Engineer: How does a nanobody grip a surface where greasy and aromatic side chains lie among lysines, histidines and asparagines? It has to cover the former without stranding the latter. Our target is an archaeal PemK/MazF family toxin from a type II toxin-antitoxin system.

Target sequence: MGVFKEGDIVIGKVSFADSHIFKIRPTLIIVERFTSNDFVVLYITKTSYSDEYSIPIYANDIETGHIKYIPSYVRVNKPHILPRNKLYNKVAELKEEKMKQITEVWEKYRE

Starting nanobody: QVKLQESGGGLVQPGGSLRLSCASSVPLSSFIYMGWYRQAPGKQRELVAGIDIYGDIDYADSVKGRFTISRDDAKNTVFLQMNSLTTEDTAVYYCNAFSGEDYDLDEYWGQGTQVTVSS

Predicted complex (target, then binder):
């Protein structure tokens, strides 16, 4: 049983409401919601978009572990809520400075 | 190199049963999610059944109560027991597994096995 926390990059089973399809992919835990026992996660992609919603993650942003593609991109405009049983392997952990950057941008777009 | 090999497909009459096997070249504990998909001619590939590392199982609504997914870790094999088959179950069935750190690249597929339900 793994303990997941904010700043962890964890493989998750992400469902898309519009398509009723799921994908298994790396996600960044941005918020642990204790009352509902779930997590707000952000989508991670290997492709940058020109819409200014992609924050790159480089090797020096990683505290522990690794991710396959450097850089990878956190999508701050598409949060997902995942219960713990939809999070699988922790693959990396971001440094505190990078998490602060991501969190500040995310907060800007959630209103 | 991870390899998945399906077997057990074939021709069966409506109401009949088949058991599909998916043999893995690596221990099943290497995967976080495994399952069976199928694709009929002219249709999109669809999930039939899947099982994750926590033992949680997904079934398509069309197969619930008729199909059972299971695994044998000692044999590195995942099974799909298919009962009460109808002609609408005719498809190529694929074994699929994820072991990866990345959403696009640590996904593995078998070559597929044909299941034909016909009189």

Analyst: All the structures and outcomes we discuss come from model predictions, not experiments. Numbering runs sequentially along each chain, with no antibody scheme.

At the start, the binder's Ile32 in CDR1 and Asp52, Ile53 and Tyr54 in CDR2 gather around the target's Tyr88. Binder Tyr33 covers target Phe22 and Ile24, while binder Asp58 and Asp106 form salt bridges with target Lys13 and Lys68, respectively. This design is our first baseline.

Engineer: What does Gly100Pro/Tyr103Phe do in CDR3?

Analyst: The candidate is predicted to bind about as well. Binder Gly100 only grazes target Ile11, whereas proline rests against Asn89. Losing its hydroxyl, the ring at 103 trades target Pro26 for Ile67, and binder Tyr54 gains a hydrogen bond to target Arg84. The contacts shift without net benefit, so the baseline stays.

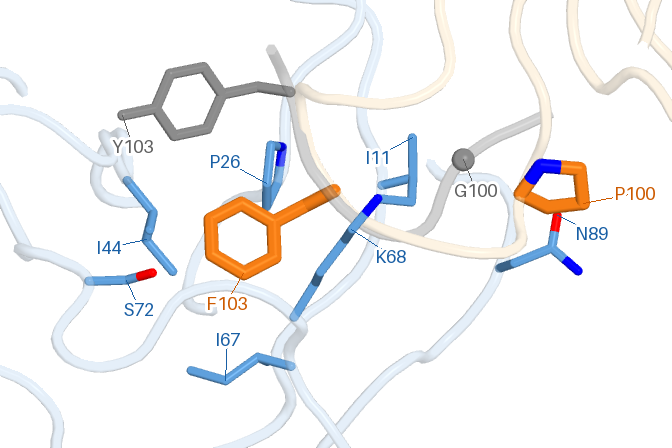
Gly100Pro/Tyr103Phe near target Ile11, Pro26, Ile67 and Asn89, with the old binder laid onto the new pose, old side chains gray, new ones orange and target residues blue. Dashes in these pictures mark polar contacts in a single prediction; the text goes by what most predictions agree on, which may be fewer bonds.

Engineer: And Tyr54Ala in CDR2, together with Tyr103Leu?

Analyst: That pair is predicted to be very harmful, and no reliable pose emerges. In the baseline, binder Tyr54 lies against target Asn85 and Tyr88 and hydrogen-bonds to the Leu87 backbone. Alanine can hardly do that, which makes it a plausible culprit, but Tyr103 also gives up the ring that meets target Pro26.

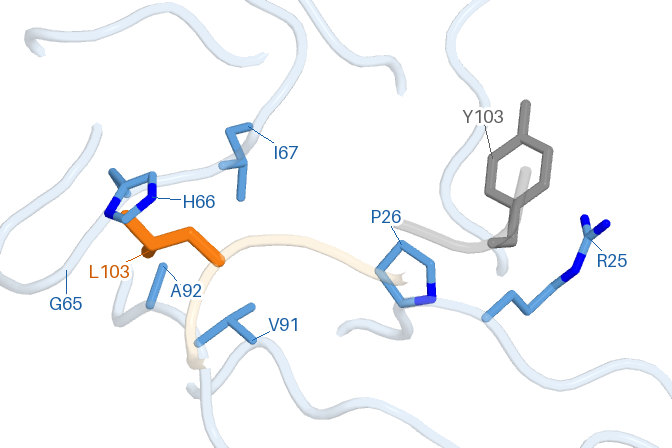
Tyr103Leu laid onto the earlier design's pose, near target Pro26, His66, Ile67 and Val91.

Engineer: How about Gly55Arg/Tyr103Gly, in CDR2 and CDR3?

Analyst: It is predicted to be harmless, though not adopted. Neither residue at binder position 55 keeps a lasting hold on the target. Gly103 loses target Pro26 and just skims His66, Ile67 and Val91, while the binder's framework Asp61 reaches target His20. The ring at 103 seems dispensable here.

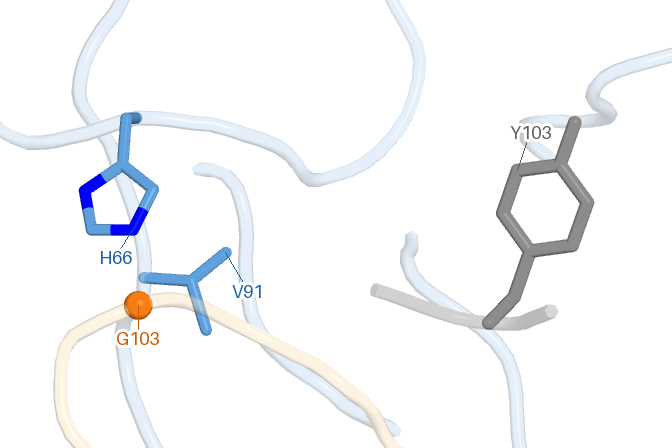
Tyr103Gly near target His66 and Val91, with the old binder laid onto the new pose.

Engineer: What comes of Phe98Thr/Gly100Val in CDR3?

Analyst: This candidate is predicted to bind far better and becomes the baseline. Binder Val100 nestles against target Ile11 and Asn89, where glycine offered almost nothing, while Thr98 gives up phenylalanine's contact with target Ile24. Elsewhere, binder Asp61 meets target His20, binder Tyr103 moves from Pro26 to His66 and Val91, and the binder loses the Ile32 contact with Ile11 and the Asp106 salt bridge.

Valine's branched hydrocarbon plausibly suits Ile11. Proline at 100 brought no gain in its own pairing, though, and removing the bulky Phe98 may matter too, so the credit is shared.

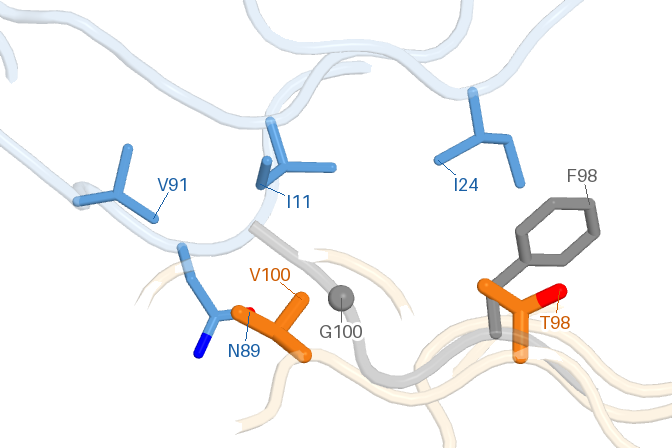
Phe98Thr/Gly100Val with target Ile11, Ile24, Asn89 and Val91.

Engineer: What about Ile32Phe in CDR1 with Asp52Asn in CDR2?

Analyst: Binding is predicted to be far worse, with no trustworthy pose. Both original residues touch target Tyr88, and Asp52 also hydrogen-bonds to it. Phenylalanine may crowd that ring, or neutral asparagine may accept the bond less well than a carboxylate. The pair doesn't separate these explanations.

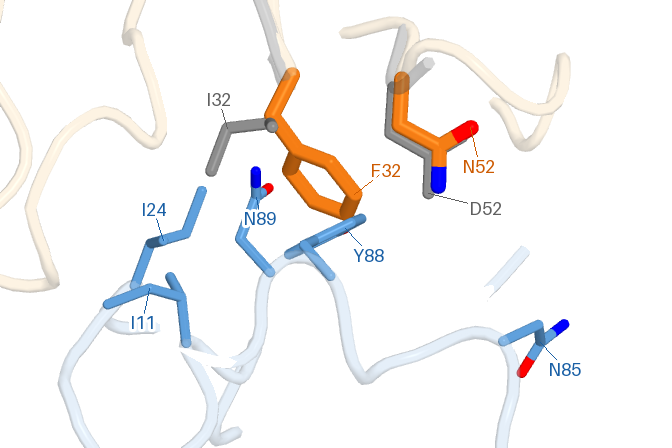
Ile32Phe/Asp52Asn laid onto the earlier design's pose, near target Ile11, Asn85, Tyr88 and Asn89.

Engineer: How does Asp58Ser in CDR2 fare with Tyr103Arg?

Analyst: It is predicted to bind far worse, and its placement is uncertain. Serine cannot keep the salt bridge from binder Asp58 to target Lys13. Arginine replaces a ring lying against target His66 and Val91 with a positive charge near a lysine-bearing surface. Either could be responsible.

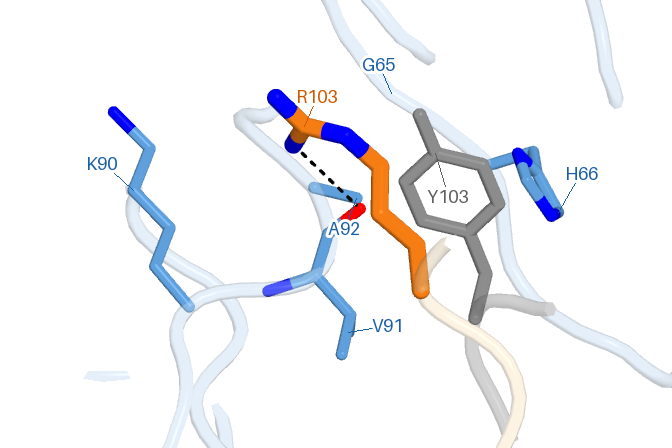
Tyr103Arg near target His66, Lys90 and Val91.

Engineer: And Tyr33Ile/Tyr59Asn, in CDR1 and CDR2?

Analyst: These replacements are predicted to be harmful. Binder Ile33 still meets target Phe22 and Ile24, and Asn59 brushes target His20 as tyrosine does. The contacts leave the loss unexplained, although a flat ring at 33 may cover that patch better than a branched chain.

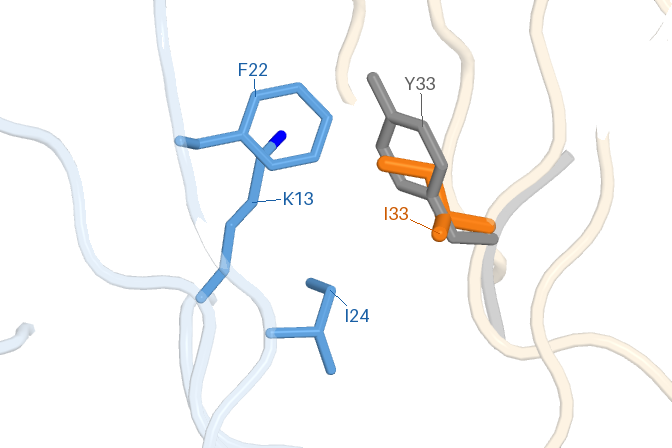
Tyr33Ile with target Lys13, Phe22 and Ile24.

Engineer: What does Tyr103Gly do by itself?

Analyst: On this baseline it is predicted to be helpful, and it carries forward. Tyrosine's packing against target His66 and Val91 gives way to light contact with those residues, Ile67 and Lys68. Binder Asp102 gains a hydrogen bond to His66, while Asp61 lets go of target His20. Glycine may give the loop room to settle. Its earlier neutral showing came with Gly55Arg and a different CDR3, so the benefit seems to depend on context.

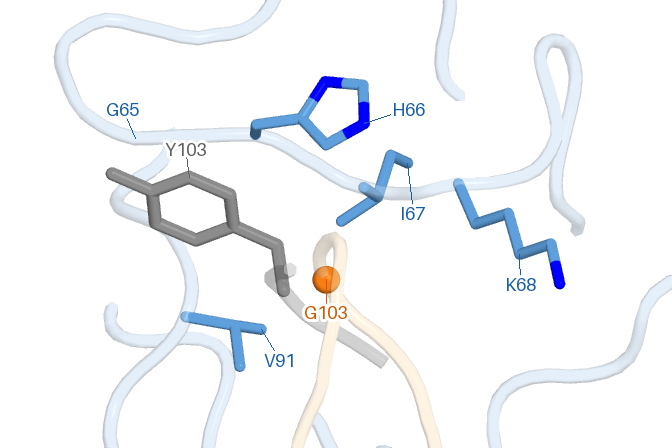
Tyr103Gly with target His66, Ile67, Lys68 and Val91.

Engineer: What happens with Asp56Leu in CDR2 and Asp104Met in CDR3?

Analyst: The candidate is predicted to bind worse. Binder Leu56 presses against target Asn85, which aspartate now only skirts, and Met104 adds target His66 to the existing Lys68 contact. However, binder Asp102 loses its hydrogen bond to His66. Extra hydrophobic contact may be a poor exchange for that bond and for negative charge near lysine.

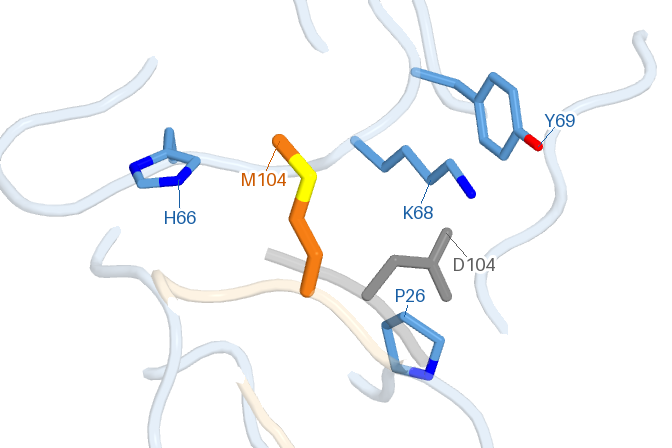
Asp104Met with target Pro26, His66, Lys68 and Tyr69.

Engineer: And Leu105Arg in CDR3?

Analyst: It is predicted to be harmless but no help, so the baseline holds. Leucine lies against target Ile11 and Ile24, whereas arginine hydrogen-bonds to the Ile24 backbone and runs alongside Arg25. Binder Asp106 also regains its salt bridge to target Lys68. The polar gains perhaps just offset the lost hydrophobic packing.

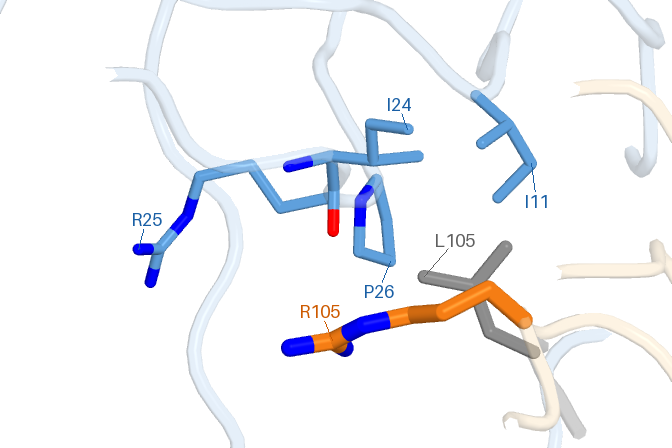
Leu105Arg with target Ile11, Ile24, Arg25 and Pro26.

Engineer: What about Leu105Ala/Asp106Glu in the same loop?

Analyst: This pair is predicted to bind better, making it the new baseline. Binder Ala105 keeps target Ile24 but releases Ile11. Asp106 has no persistent partner, while Glu106 forms a salt bridge with target Lys68, and binder Asp104 picks up target Pro26. Glutamate's longer reach may help, as may the room alanine leaves. The bridge alone is an incomplete explanation, since it also appears with Arg105 without a gain.

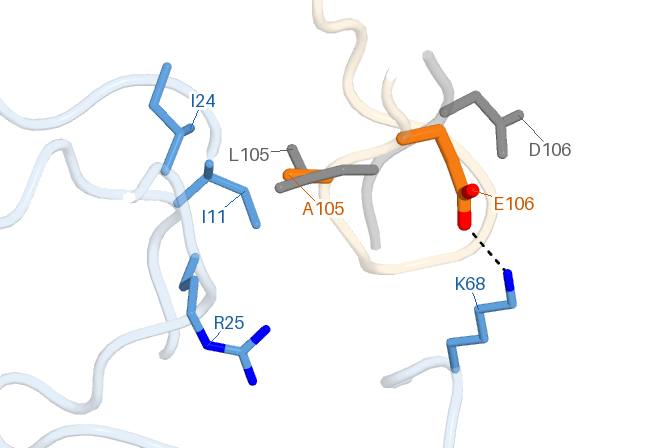
Leu105Ala/Asp106Glu with target Ile11, Ile24, Arg25 and Lys68.

Engineer: How does CDR1 take Ile32Thr/Tyr33Phe?

Analyst: That is predicted to be harmful. Binder Thr32 still touches target Tyr88, and Phe33 still covers Phe22 and Ile24, but binder Asp104 loses target Pro26. Threonine offers less hydrophobic surface and phenylalanine lacks the hydroxyl, yet the contacts don't reveal which matters. Keeping a ring at 33 is not enough to protect this pair.

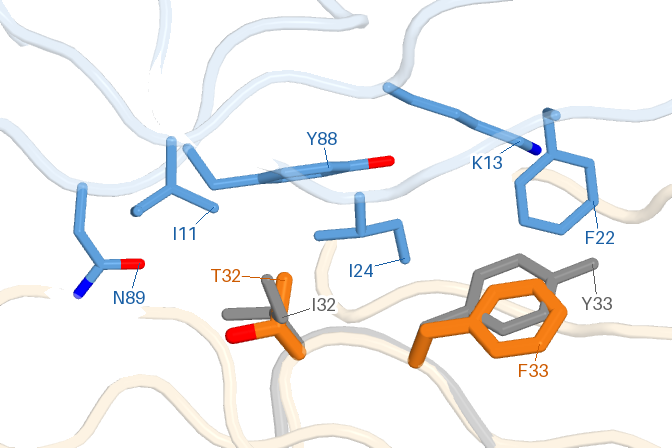
Ile32Thr/Tyr33Phe with target Phe22, Ile24 and Tyr88.

Engineer: What follows from Gly103Tyr/Asp104Gln in CDR3?

Analyst: Worse binding is predicted. The restored tyrosine lies against target His66 and Val91, and Gln104 keeps aspartate's contacts with Pro26 and Lys68. Binder Asp102, though, loses its backbone and side-chain hydrogen bonds to His66. This fits the idea that the ring obstructs the loop, although removing the charge at 104 could contribute.

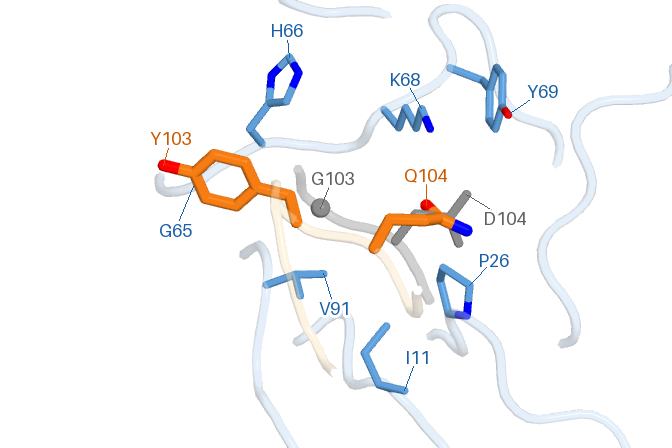
Gly103Tyr/Asp104Gln with target Pro26, His66, Lys68 and Val91.

Engineer: And Asp56Ser in CDR2 with Asp102Tyr in CDR3?

Analyst: The candidate is predicted to bind much like the baseline, which stays. Binder position 56 swaps a faint touch on target Asn85 for one on Lys86. Tyr102 forfeits the hydrogen bonds to target His66 and merely brushes that loop, but the backbone of binder Gly103 bonds to His66 instead, which may compensate.

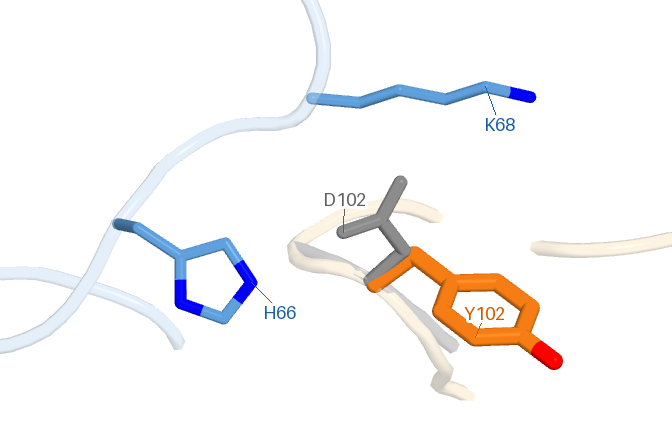
Asp102Tyr with target His66 and Lys68.

Engineer: What does Asp102Asn do alone?

Analyst: It is predicted to be harmless, and the baseline is unchanged. The bonds to target His66 give way to a backbone-to-backbone hydrogen bond with Lys68. Binder position 102 apparently needs no negative charge, and CDR3 seems able to hold this target loop in different ways.

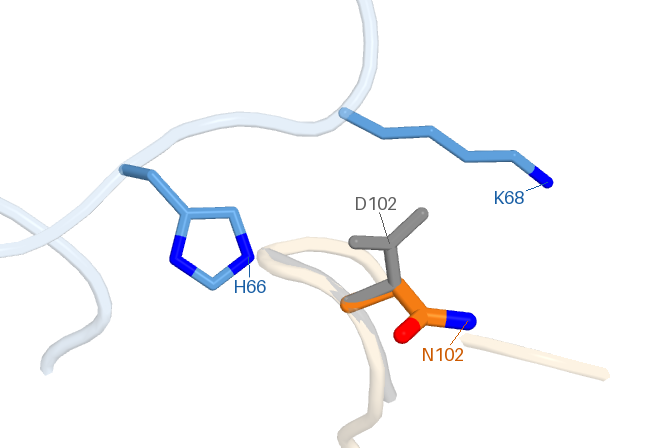
Asp102Asn with target His66 and Lys68.

Engineer: What about Tyr59Leu in CDR2?

Analyst: Here too, binding is predicted to stay about level. The backbone of binder Tyr59 hydrogen-bonds to target His20, while leucine makes no sustained contact. That bond appears to contribute little. The baseline keeps tyrosine.

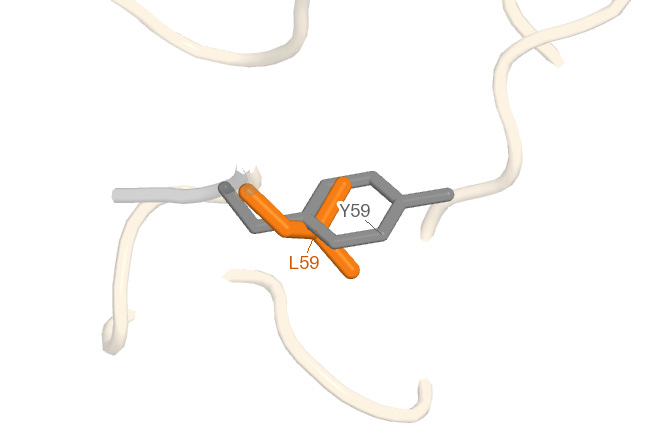
Tyr59Leu, with no target residue close enough to be drawn.

Engineer: And Tyr59Leu combined with Asp104Pro in CDR3?

Analyst: The combination is predicted to bind far worse. Leu59 again loses target His20, but that is harmless alone, which points to proline. Binder position 104 keeps target Lys68 and trades Pro26 for Ile67, while binder Asp102 loses its backbone bond to His66 and Ala105 leaves target Ile24. Proline removes a charge and restricts the backbone, probably distorting the loop.

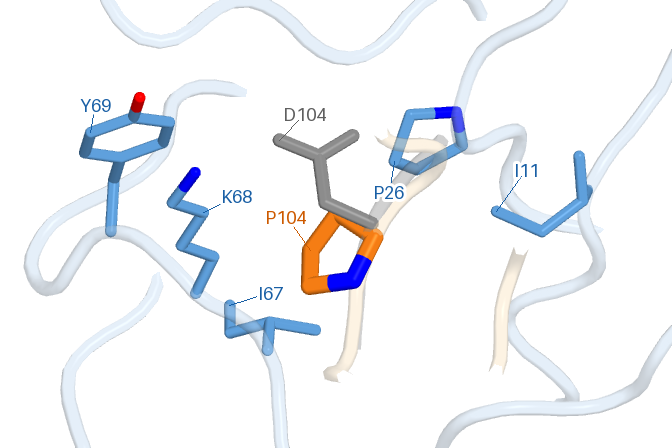
Asp104Pro with target Pro26, Ile67, Lys68 and Tyr69.

Engineer: Which design comes out best overall?

Analyst: The one carrying Phe98Thr/Gly100Val/Tyr103Gly/Leu105Ala/Asp106Glu, all in CDR3. It is predicted to bind far better than the start, and its modelled interface is confident.

Final nanobody: QVKLQESGGGLVQPGGSLRLSCASSVPLSSFIYMGWYRQAPGKQRELVAGIDIYGDIDYADSVKGRFTISRDDAKNTVFLQMNSLTTEDTAVYYCNATSVEDGDAEEYWGQGTQVTVSS

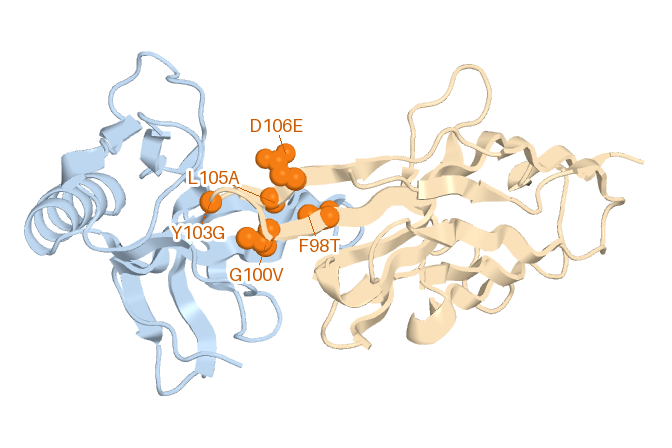
The whole final complex, with the target pale blue, the binder pale orange and side chains that differ from the start as orange spheres.

Engineer: So what does this target want from a binder?

Analyst: The predictions favor keeping the binder's Ile32, Asp52, Ile53 and Tyr54 around target Tyr88, combining hydrophobic cover with hydrogen bonds. They also favor binder Tyr33 over target Phe22 and Ile24, with framework Leu47 adjoining Phe22, and acidic Asp58 facing target Lys13. Much of that evidence comes from paired replacements, so individual requirements are less certain.

In CDR3, they favor compact Thr98 with hydrophobic Val100, the latter against target Ile11 and Asn89, followed by glycine at 103 and small Ala105 against target Ile24. Acidic Asp104 and Glu106 suit target Lys68. Binder positions 59 and 102 tolerate some variety.

They disfavor stripping Tyr54 or the charge at 58, disturbing 32 and 33, restoring a ring at 103, and replacing Asp104, especially with proline. Added bulk is no guarantee of gain: this surface seems to reward a CDR3 with room to bring its backbone and acidic side chains up to the target's loop from His66 to Lys68.